# Refining a nanobody against TssD

The target is TssD, a type VI secretion system tube protein from Algoriphagus.

Target sequence: MSQFILLTLASSRQGNIAGSVVKAGFEGLIEVFSTSHEIAIESSSSSIRSRFRTKHDVFAITKGIDKATVLLYDSLIRSERFSEMRLDCYSTGEDGSLSRFYSVELKDARIASIKQQLADPSLSPISELEVVSFTYGTITWLFADGSLEASGNATLLN

Starting nanobody, numbered sequentially along its chain: QVQLQESGGGLVQAGGSLRLSCAASRSTSFLYAMNWYRQPPGMQRELVATIISPLRIKYADSVKGRFTISRDRARNTVYLQMNSLKPEDTGVYYCNAVLVGVTDLGKEDYWGQGTQVTVSS

This is the structural model for those sequences.
């Protein structure tokens, strides 16, 4: 069983932001190698109305340098808001079937940073990587194509 | 810490096949590439195959079409299927894992002890 992550990303100005995936059925999507994201509860020291607030860290992805790279830099420089940002996690069964088992949707996402590393390819089989970090307004988690769903809002405290 | 253990090496006649396995001691939550290297007798270690994801697999030109790398994440194991073996494929085969930090792109390498492959003519 193997797993991979695909990103769908679009803005009003650019439309779909194409990556370099060539697999049939997924052409032009952006392959993501890993993600890093934390939401933590911070307790308030307020007296009688103790409240727990959520702190949303940036949503970071690690990807190879691909066709999307230049467009993402352009979006960062313009502080562009994405009209669509969705990560889909796929698994492959032993028979080669594909199953999307987990998804993350980010609404009102913007790129906060891009950190890029190009290294000597003779020294490492992983020589062209970048980390793209996003802020967002709303995050939605979906399991089994949405049979289970939860949402959170980075701009409001509950 | 990840420990890697290769198996499946041995003596085989030219034209034959072998399947190498590389088991990792634990699952990792990091991005990583899994690689096979080989060191022919009296030569430097060379990259044979790389798998980063099912969508990004690379082979050395000398083995393209004959060797297949695959990974089973549930078993923390990577495989190298070697078909149509030639005497020049003789060497010690090493499994290598490269873990990359998601936020800092820091890299950590882990190596197995190697498994001998000998292809007789």
């Amino acid at each position: 069983m193997s797993q991979f992550i695909l990103l769908t990303l679009a803005s009003s100005r650019q439309g779909n932001i194409a990556g370099s995936v060539v697999k049939a059925g997924f052409e032009g999507l952006i392959e993501v190698f890993s993600t890093s994201h934390e939401i933590a509860i911070e307790s308030s020291s307020s007296s009688i109305r103790s409240r727990f607030r959520t702190k949303h860290d940036v949503f970071a992805i690690t990807k190879g340098i691909d066709k999307a790279t230049v467009l993402l830099y352009d979006s960062l420089i313009r502080s562009e808001r994405f009209s669509e940002m969705r990560l889909d996690c796929y698994s492959t069964g032993e028979d080669g079937s594909l199953s999307r088992f987990y998804s993350v949707e980010l609404k009102d996402a913007r790129i906060a940073s891009i950190k890029q590393q190009l290294a000597d390819p003779s020294l490492s089989p992983i020589s062209e990587l970048e980390v793209v970090s996003f802020t967002y307004g709303t995050i939605t988690w979906l399991f089994a194509d949405g049979s289970l769903e939860a949402s959170g809002n980075a701009t409001l405290l509950n | 810490q990840v420990q890697l253990q290769e198996s499946g090496g041995g003596l085989v006649q030219a034209g034959g096949s072998l399947r190498l396995s590389c088991a990792a001691s634990r699952s990792t939550s990091f991005l990583y590439a899994m690689n096979w290297y080989r060191q022919p007798p009296g030569m430097q270690r060379e990259l044979v195959a790389t798998i980063i994801s099912p969508l990004r697999i690379k082979y050395a030109d000398s083995v393209k079409g004959r060797f297949t790398i695959s990974r089973d994440r549930a078993r923390n194991t990577v495989y190298l299927q070697m078909n149509s073996l030639k005497p020049e494929d003789t060497g010690v085969y090493y499994c290598n894992a490269v873990l990359v930090g998601v936020t800092d792109l820091g890299k950590e390498d882990y190596w197995g002890q190697g498994t001998q492959v000998t292809v007789s003519s």

Every structure and binding outcome described here is a computational prediction, not a measurement.

## V102G

Val102, in the nanobody's CDR3, rests against the target's Ser36 and makes a backbone hydrogen bond to Thr62. For the V102G mutant, the predicted strength of binding grows, and it becomes the current lead.

Gly102 only grazes the target, but the nanobody shifts. Its Phe30 now meets the target's Gln3 and Ile5 and forms a backbone hydrogen bond to Ser34, while its Leu31, Ala33 and Pro54 each lose a contact. Glycine may let the loop bend in a way that valine discourages.

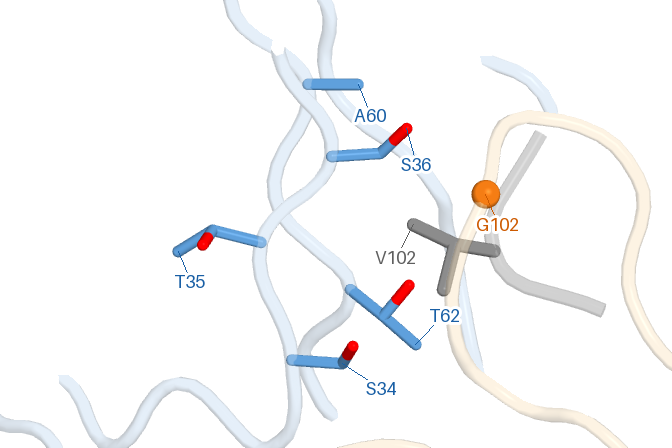
V102G beside the target's Ser34, Ser36 and Thr62, with the old side chain in gray, the new one in orange and target residues in blue. Each close-up shows one of several predicted models, with close polar atoms joined by dashes; the text counts only contacts that most of the models share.

## V98A and G102S

In CDR3, Val98 lies against the target's Pro125 and Ile126, while Gly102 skims Ser36, Thr62 and Val131. With V98A and G102S in place, the binder is predicted to fall far short of the current lead.

No reliable bound pose emerges. Alanine may leave a hydrophobic patch uncovered, or serine may hinder the loop's bend, but this pair cannot tell us which.

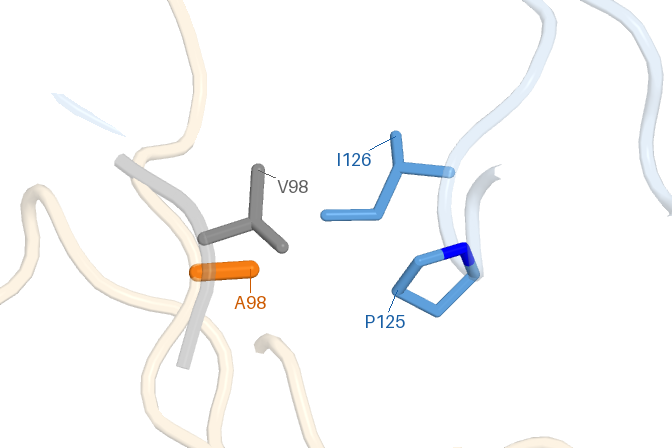
V98A next to the target's Pro125 and Ile126.

## P54A

Pro54, in CDR2, touches the target's Ser2. Relative to the current lead, P54A probably binds worse, according to the prediction.

The mutant has no dependable pose to inspect. Proline restricts the backbone, so its ring may help hold CDR2 in shape.

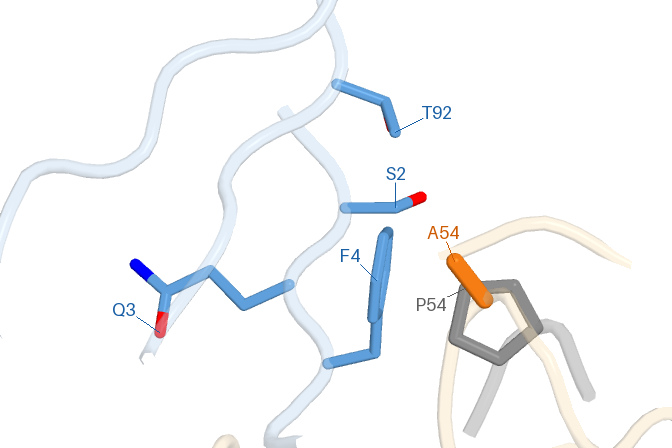
P54A with the target's Ser2, Gln3 and Phe4.

## G102V and T103V

Gly102 lightly touches the target's Ser36, Thr62 and Val131, and its neighbor Thr103 brushes Ala60, Lys115 and Val131. Relative to the current lead, G102V with T103V seems to strongly disfavor formation of the modelled complex.

The pose is again uncertain. Restoring valine at 102 undoes the earlier change, while valine at 103 removes a hydroxyl, and either could contribute.

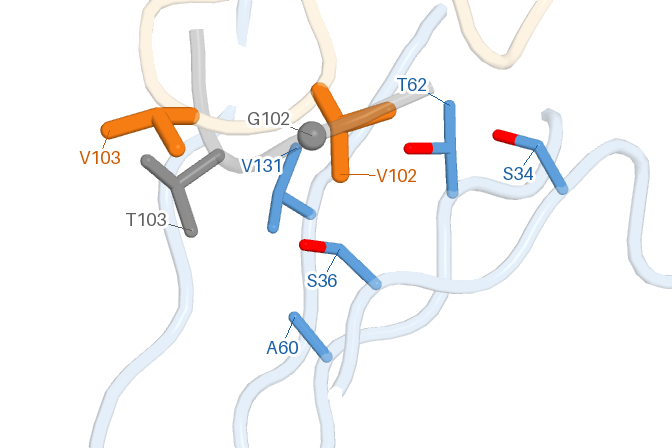
G102V and T103V near the target's Ser36, Ala60, Thr62 and Val131.

## R56S and G102P

Arg56, in CDR2, leans on the target's Phe33 and hydrogen-bonds to the backbone of Ser127. Gly102 has only its faint contacts. Benchmarked against the current lead, the R56S and G102P mutant ranks higher for predicted binding, and both changes carry forward.

Ser56 keeps the Phe33 contact and hydrogen-bonds to the target's Glu31, while Pro102 makes a backbone hydrogen bond to Thr62. The pose shifts, bringing the nanobody's Pro54 and Leu55 onto the target's Phe4 and costing Phe30 its contacts. Proline, like glycine, often suits turns, though this mutant cannot assign credit to either change.

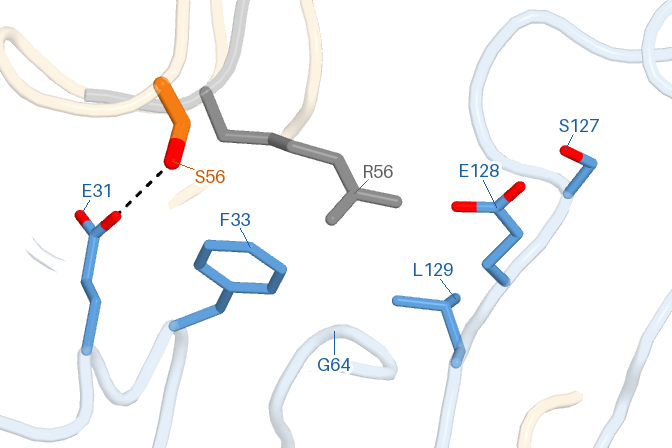
R56S among the target's Glu31, Phe33 and Ser127.

## L55Y

Leu55, in CDR2, nestles against the target's Phe4, Lys23 and Glu31. For the L55Y mutant, the predicted strength of binding shrinks sharply.

No convincing pose is found. Tyrosine's long, rigid ring and polar tip may fit poorly where leucine sits.

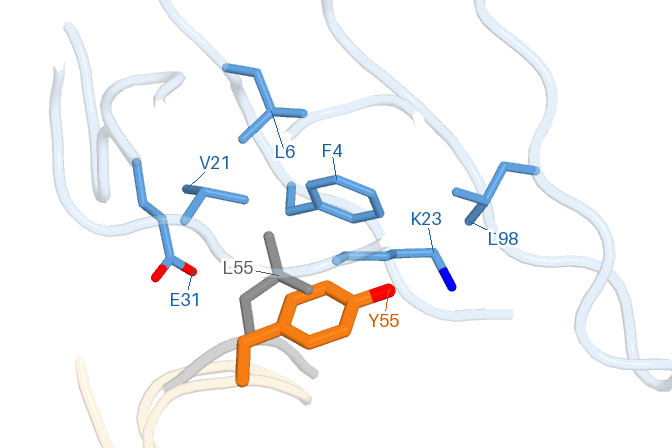
L55Y facing the target's Phe4, Lys23 and Glu31.

## L55G

This change removes the side chain that Leu55 lays against the target's Phe4, Lys23 and Glu31. With L55G in place, the binder appears to underperform the current lead by a wide predicted margin.

This mutant also lacks a trustworthy pose. Glycine probably leaves the site empty, and it may loosen CDR2 as well.

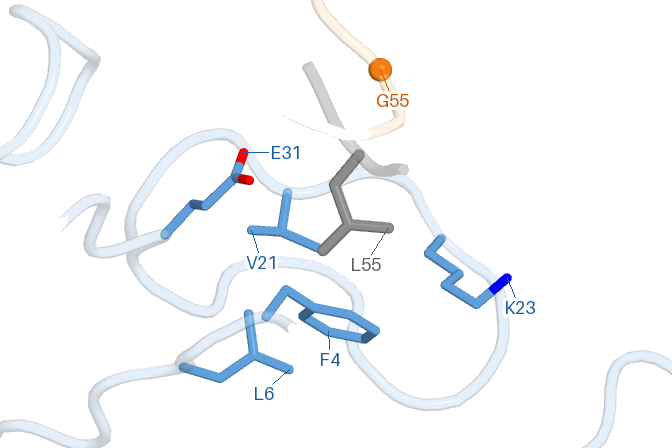
L55G with the target's Phe4, Leu6, Lys23 and Glu31.

## L55A

Here a methyl group replaces the Leu55 side chain at the same three target residues. Relative to the current lead, L55A is expected to bind much worse.

Ala55 still reaches the target's Phe4 and Lys23 but not Glu31, and the nanobody's Ser56 slips off Phe33. A methyl group probably buries too little surface to stand in for leucine.

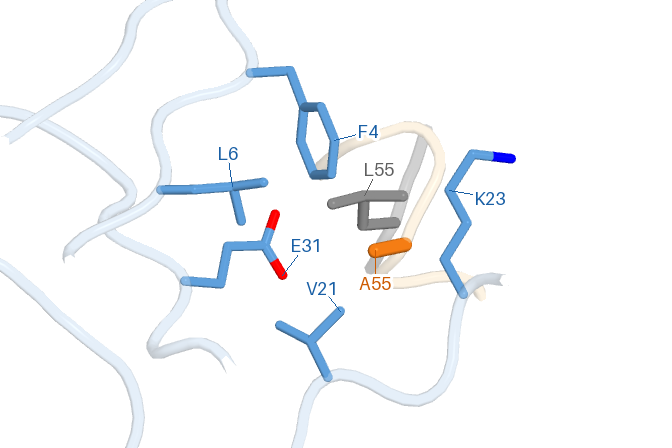
L55A alongside the target's Phe4, Lys23 and Glu31.

## D104E

Asp104, in CDR3, barely reaches the target's Lys115. Relative to the current lead, D104E seems to favor formation of the modelled complex, and this mutant takes over as lead.

Glu104 has no steady target contact, so a new salt bridge does not explain the gain. The pose shifts and the nanobody's Phe30 settles on the target's Gln3, Phe4 and Ile5, while Val100, Pro102 and Leu105 in CDR3 each give up a contact. The effect is probably indirect, through the loop's shape.

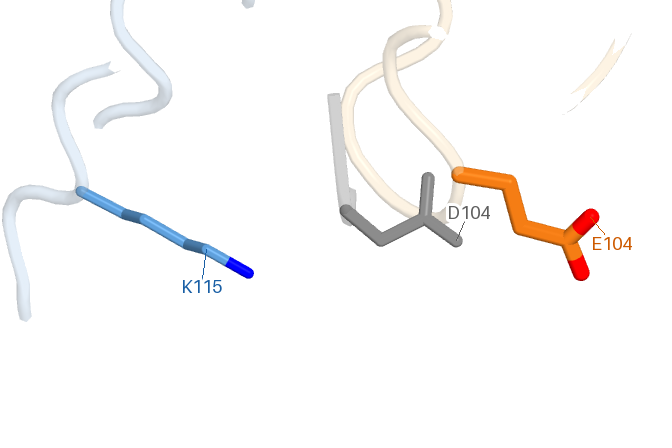
D104E near the target's Lys115.

## S56R

Ser56 hydrogen-bonds to the target's Glu31 and touches Phe33. Benchmarked against the current lead, the S56R mutant ranks lower for predicted binding.

Arg56 keeps only the Phe33 contact, and the nanobody's framework residue Tyr37 loses its hydrogen bond to the backbone of the target's Leu123. Arginine's bulky, charged tip may be awkward here, even with acidic residues nearby. This reversal suggests that R56S contributed to the earlier gain.

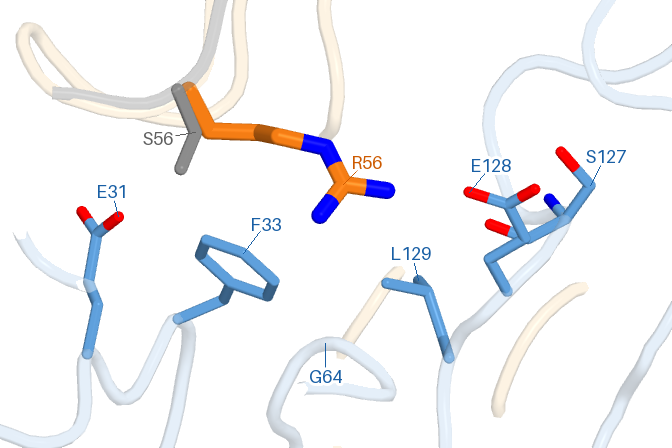
S56R with the target's Glu31, Phe33 and Glu128.

## G101R

Gly101, in CDR3, sits lightly by the target's Ser34 and Thr62. For the G101R mutant, the computed strength of binding drops steeply.

Arg101 finds no lasting partner, and the nanobody's Phe30 loses its hold on the target's Phe4, Ile5 and Ser34. The loop may need glycine's small size or backbone freedom at this spot.

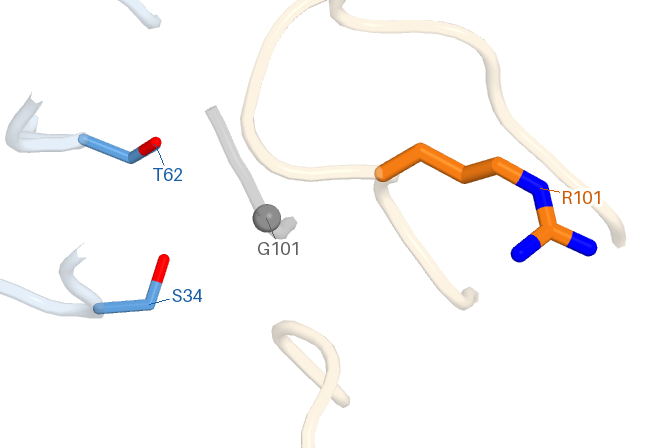
G101R beside the target's Ser34 and Thr62.

## L55N

Leu55 still contacts the target's Phe4, Lys23 and Glu31. With L55N in place, the binder is predicted to trail the current lead by a long way.

Asn55 merely brushes Phe4 and Glu31, and the nanobody's Phe30 again loses contacts. Asparagine is close to leucine in size but polar. Taken with tyrosine, glycine and alanine, it suggests that the site needs both leucine's shape and its hydrophobicity.

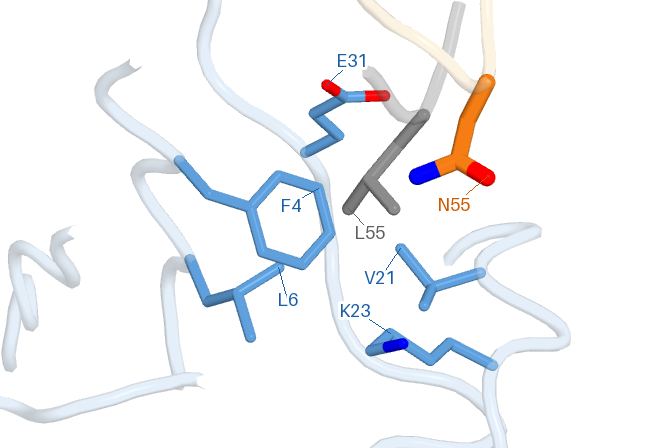
L55N at the target's Phe4, Lys23 and Glu31.

## N35Y

Asn35, in CDR1, rests on the target's Pro125. Relative to the current lead, N35Y probably binds worse in the modelled complex.

Tyr35 keeps that contact and adds a hydrogen bond to the backbone of Pro125, yet the nanobody's Phe30 loses the target's Phe4, Ile5 and Ser34. The larger ring may buy a local bond at the expense of the fit elsewhere.

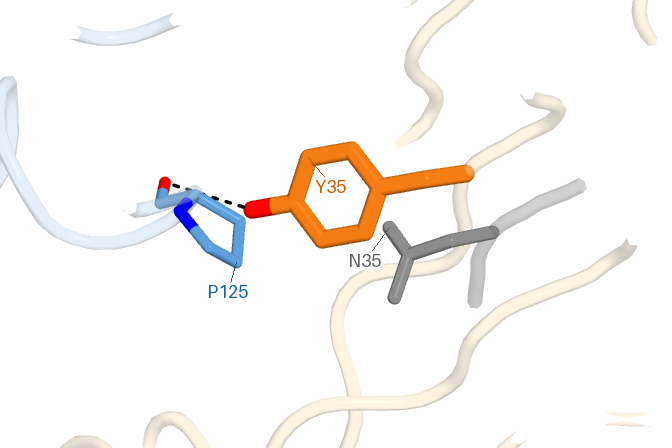
N35Y against the target's Pro125.

## T50K

Thr50, in CDR2, also sits against the target's Pro125. Relative to the current lead, T50K is predicted to strongly disfavor complex formation.

Lys50 hardly touches Pro125. The nanobody's Tyr32 and Leu105 pick up contacts, but its Phe30 leaves the target's Gln3, Phe4 and Ile5. A long, charged side chain is probably a poor partner for the nonpolar proline ring.

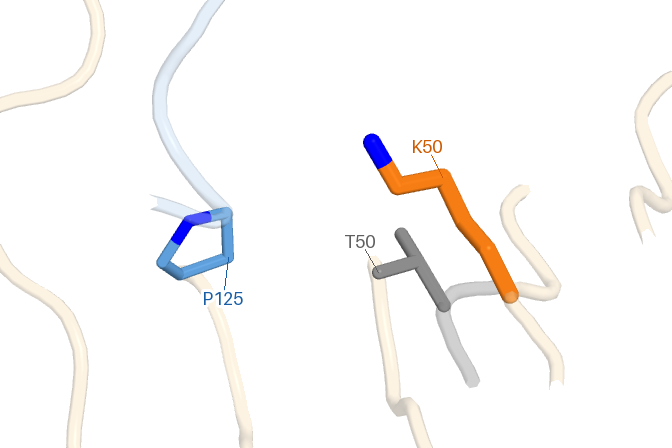
T50K next to the target's Pro125.

## I52L and S56M

In CDR2, Ile52 and Ser56 both touch the target's Phe33, and Ser56 also hydrogen-bonds to Glu31. Benchmarked against the current lead, the I52L and S56M mutant ranks about equally for predicted binding, and neither change is kept.

Leu52 contacts Phe33 and also the target's Leu129, while Met56 holds Phe33 without the hydrogen bond. Both changes may be tolerated, or a gain from one may offset a loss from the other.

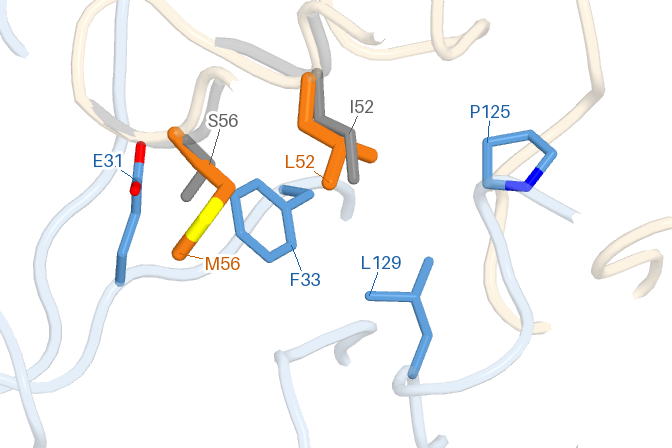
I52L and S56M around the target's Glu31, Phe33 and Leu129.

## G106S

Gly106, in CDR3, just grazes the target's Ile126. For the G106S mutant, the predicted strength of binding declines.

Ser106 makes no consistent contact, and the pose shifts. The nanobody's Ala33, Val100 and Pro102 gain contacts, while its Phe30 comes off the target's Gln3, Phe4 and Ile5. Even a small side chain may alter the loop's path here.

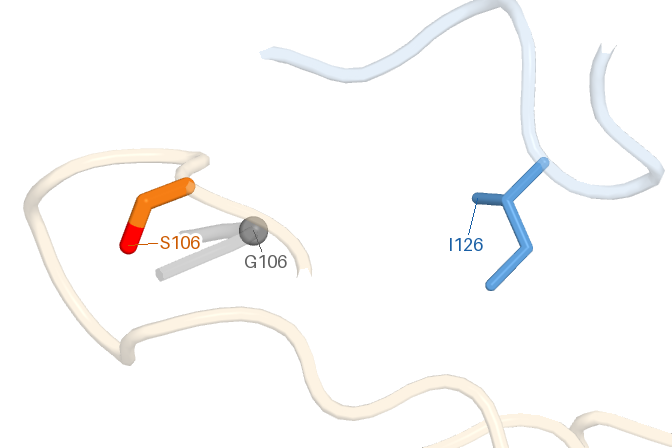
G106S near the target's Ile126.

## S56A

This change removes the hydroxyl from Ser56, which hydrogen-bonds to the target's Glu31 and lies against Phe33. With S56A in place, the binder appears to roughly match the current lead in predicted binding, so serine stays.

Ala56 retains the Phe33 contact, although the nanobody's Pro54 loses the target's Phe4. The hydrogen bond seems dispensable, so serine's advantage probably comes mostly from not being arginine.

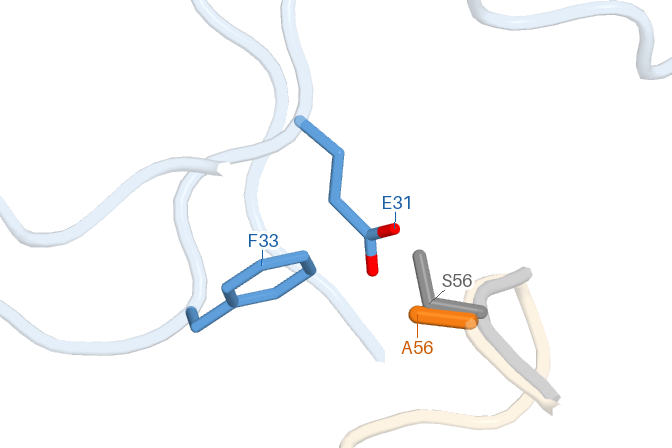
S56A with the target's Glu31 and Phe33.

## P54N and P102T

Pro54 contacts the target's Ser2 and Phe4, while Pro102 now spreads across Ser34, Thr35, Ser36, Ala60, Ile61 and Val131. Relative to the current lead, P54N with P102T is expected to bind far worse.

Asn54 only skims the target's Gln3, whereas Thr102 keeps all of proline's partners except Ser34. The nanobody's Phe30 and Tyr37 lose hydrogen bonds. The result echoes P54A, but both loops lose a proline, so the cost cannot be assigned to one.

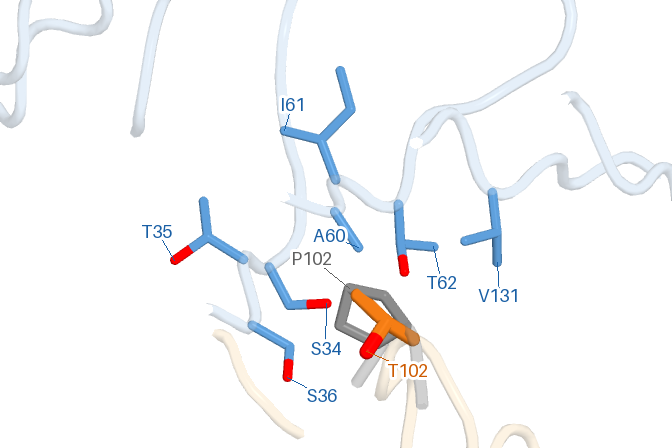
P102T over the target's Ser34, Thr35, Ser36, Ala60, Ile61 and Val131.

## The final design

The best design carries R56S, V102P and D104E. It is predicted to bind far better than the starting nanobody, with moderate confidence in the modelled interface.

Final sequence: QVQLQESGGGLVQAGGSLRLSCAASRSTSFLYAMNWYRQPPGMQRELVATIISPLSIKYADSVKGRFTISRDRARNTVYLQMNSLKPEDTGVYYCNAVLVGPTELGKEDYWGQGTQVTVSS

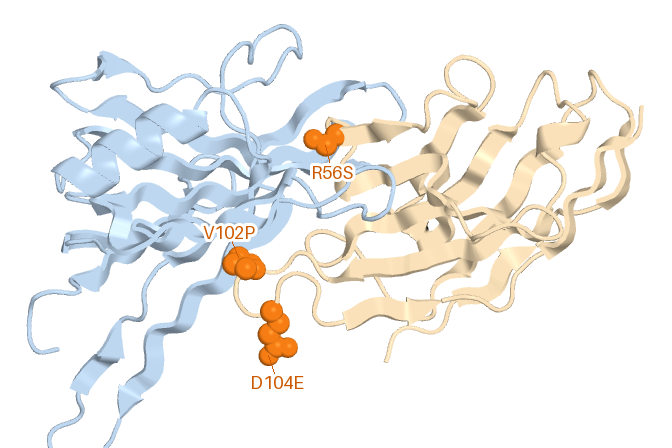
The final complex, with the target in pale blue, the nanobody in pale orange and the side chains that differ from the start as orange spheres.

## What TssD wants from a binder

In CDR2, the predictions favor leucine at 55 against the target's Phe4, Lys23 and Glu31, with proline beside it at 54. They favor a nonpolar residue at 52 and an uncharged one at 56, both against the target's Phe33.

At the target's Pro125 and Ile126, they favor the nanobody's compact, uncharged Asn35, Thr50 and probably Val98. In CDR3, they favor glycine at 101 and 106, glutamate at 104, and proline or glycine at 102, although proline is never tested alone.

The modelled interface also rests on residues that no mutant varies. The nanobody's Phe30 and Arg73 engage the target's N-terminal residues, its Leu105 covers the target's Ile126, Leu129 and Val131, and its Lys58 forms a salt bridge with the target's Glu128. Phe30 loses contacts in several lower-ranked mutants, but also in one that improves, so it is only a partial guide.

The predictions disfavor replacing Leu55 or Pro54, tyrosine at 35, lysine at 50, and arginine at 56 or 101. They also suggest judging each change by the fit of the whole nanobody, since an added hydrogen bond can accompany weaker predicted binding.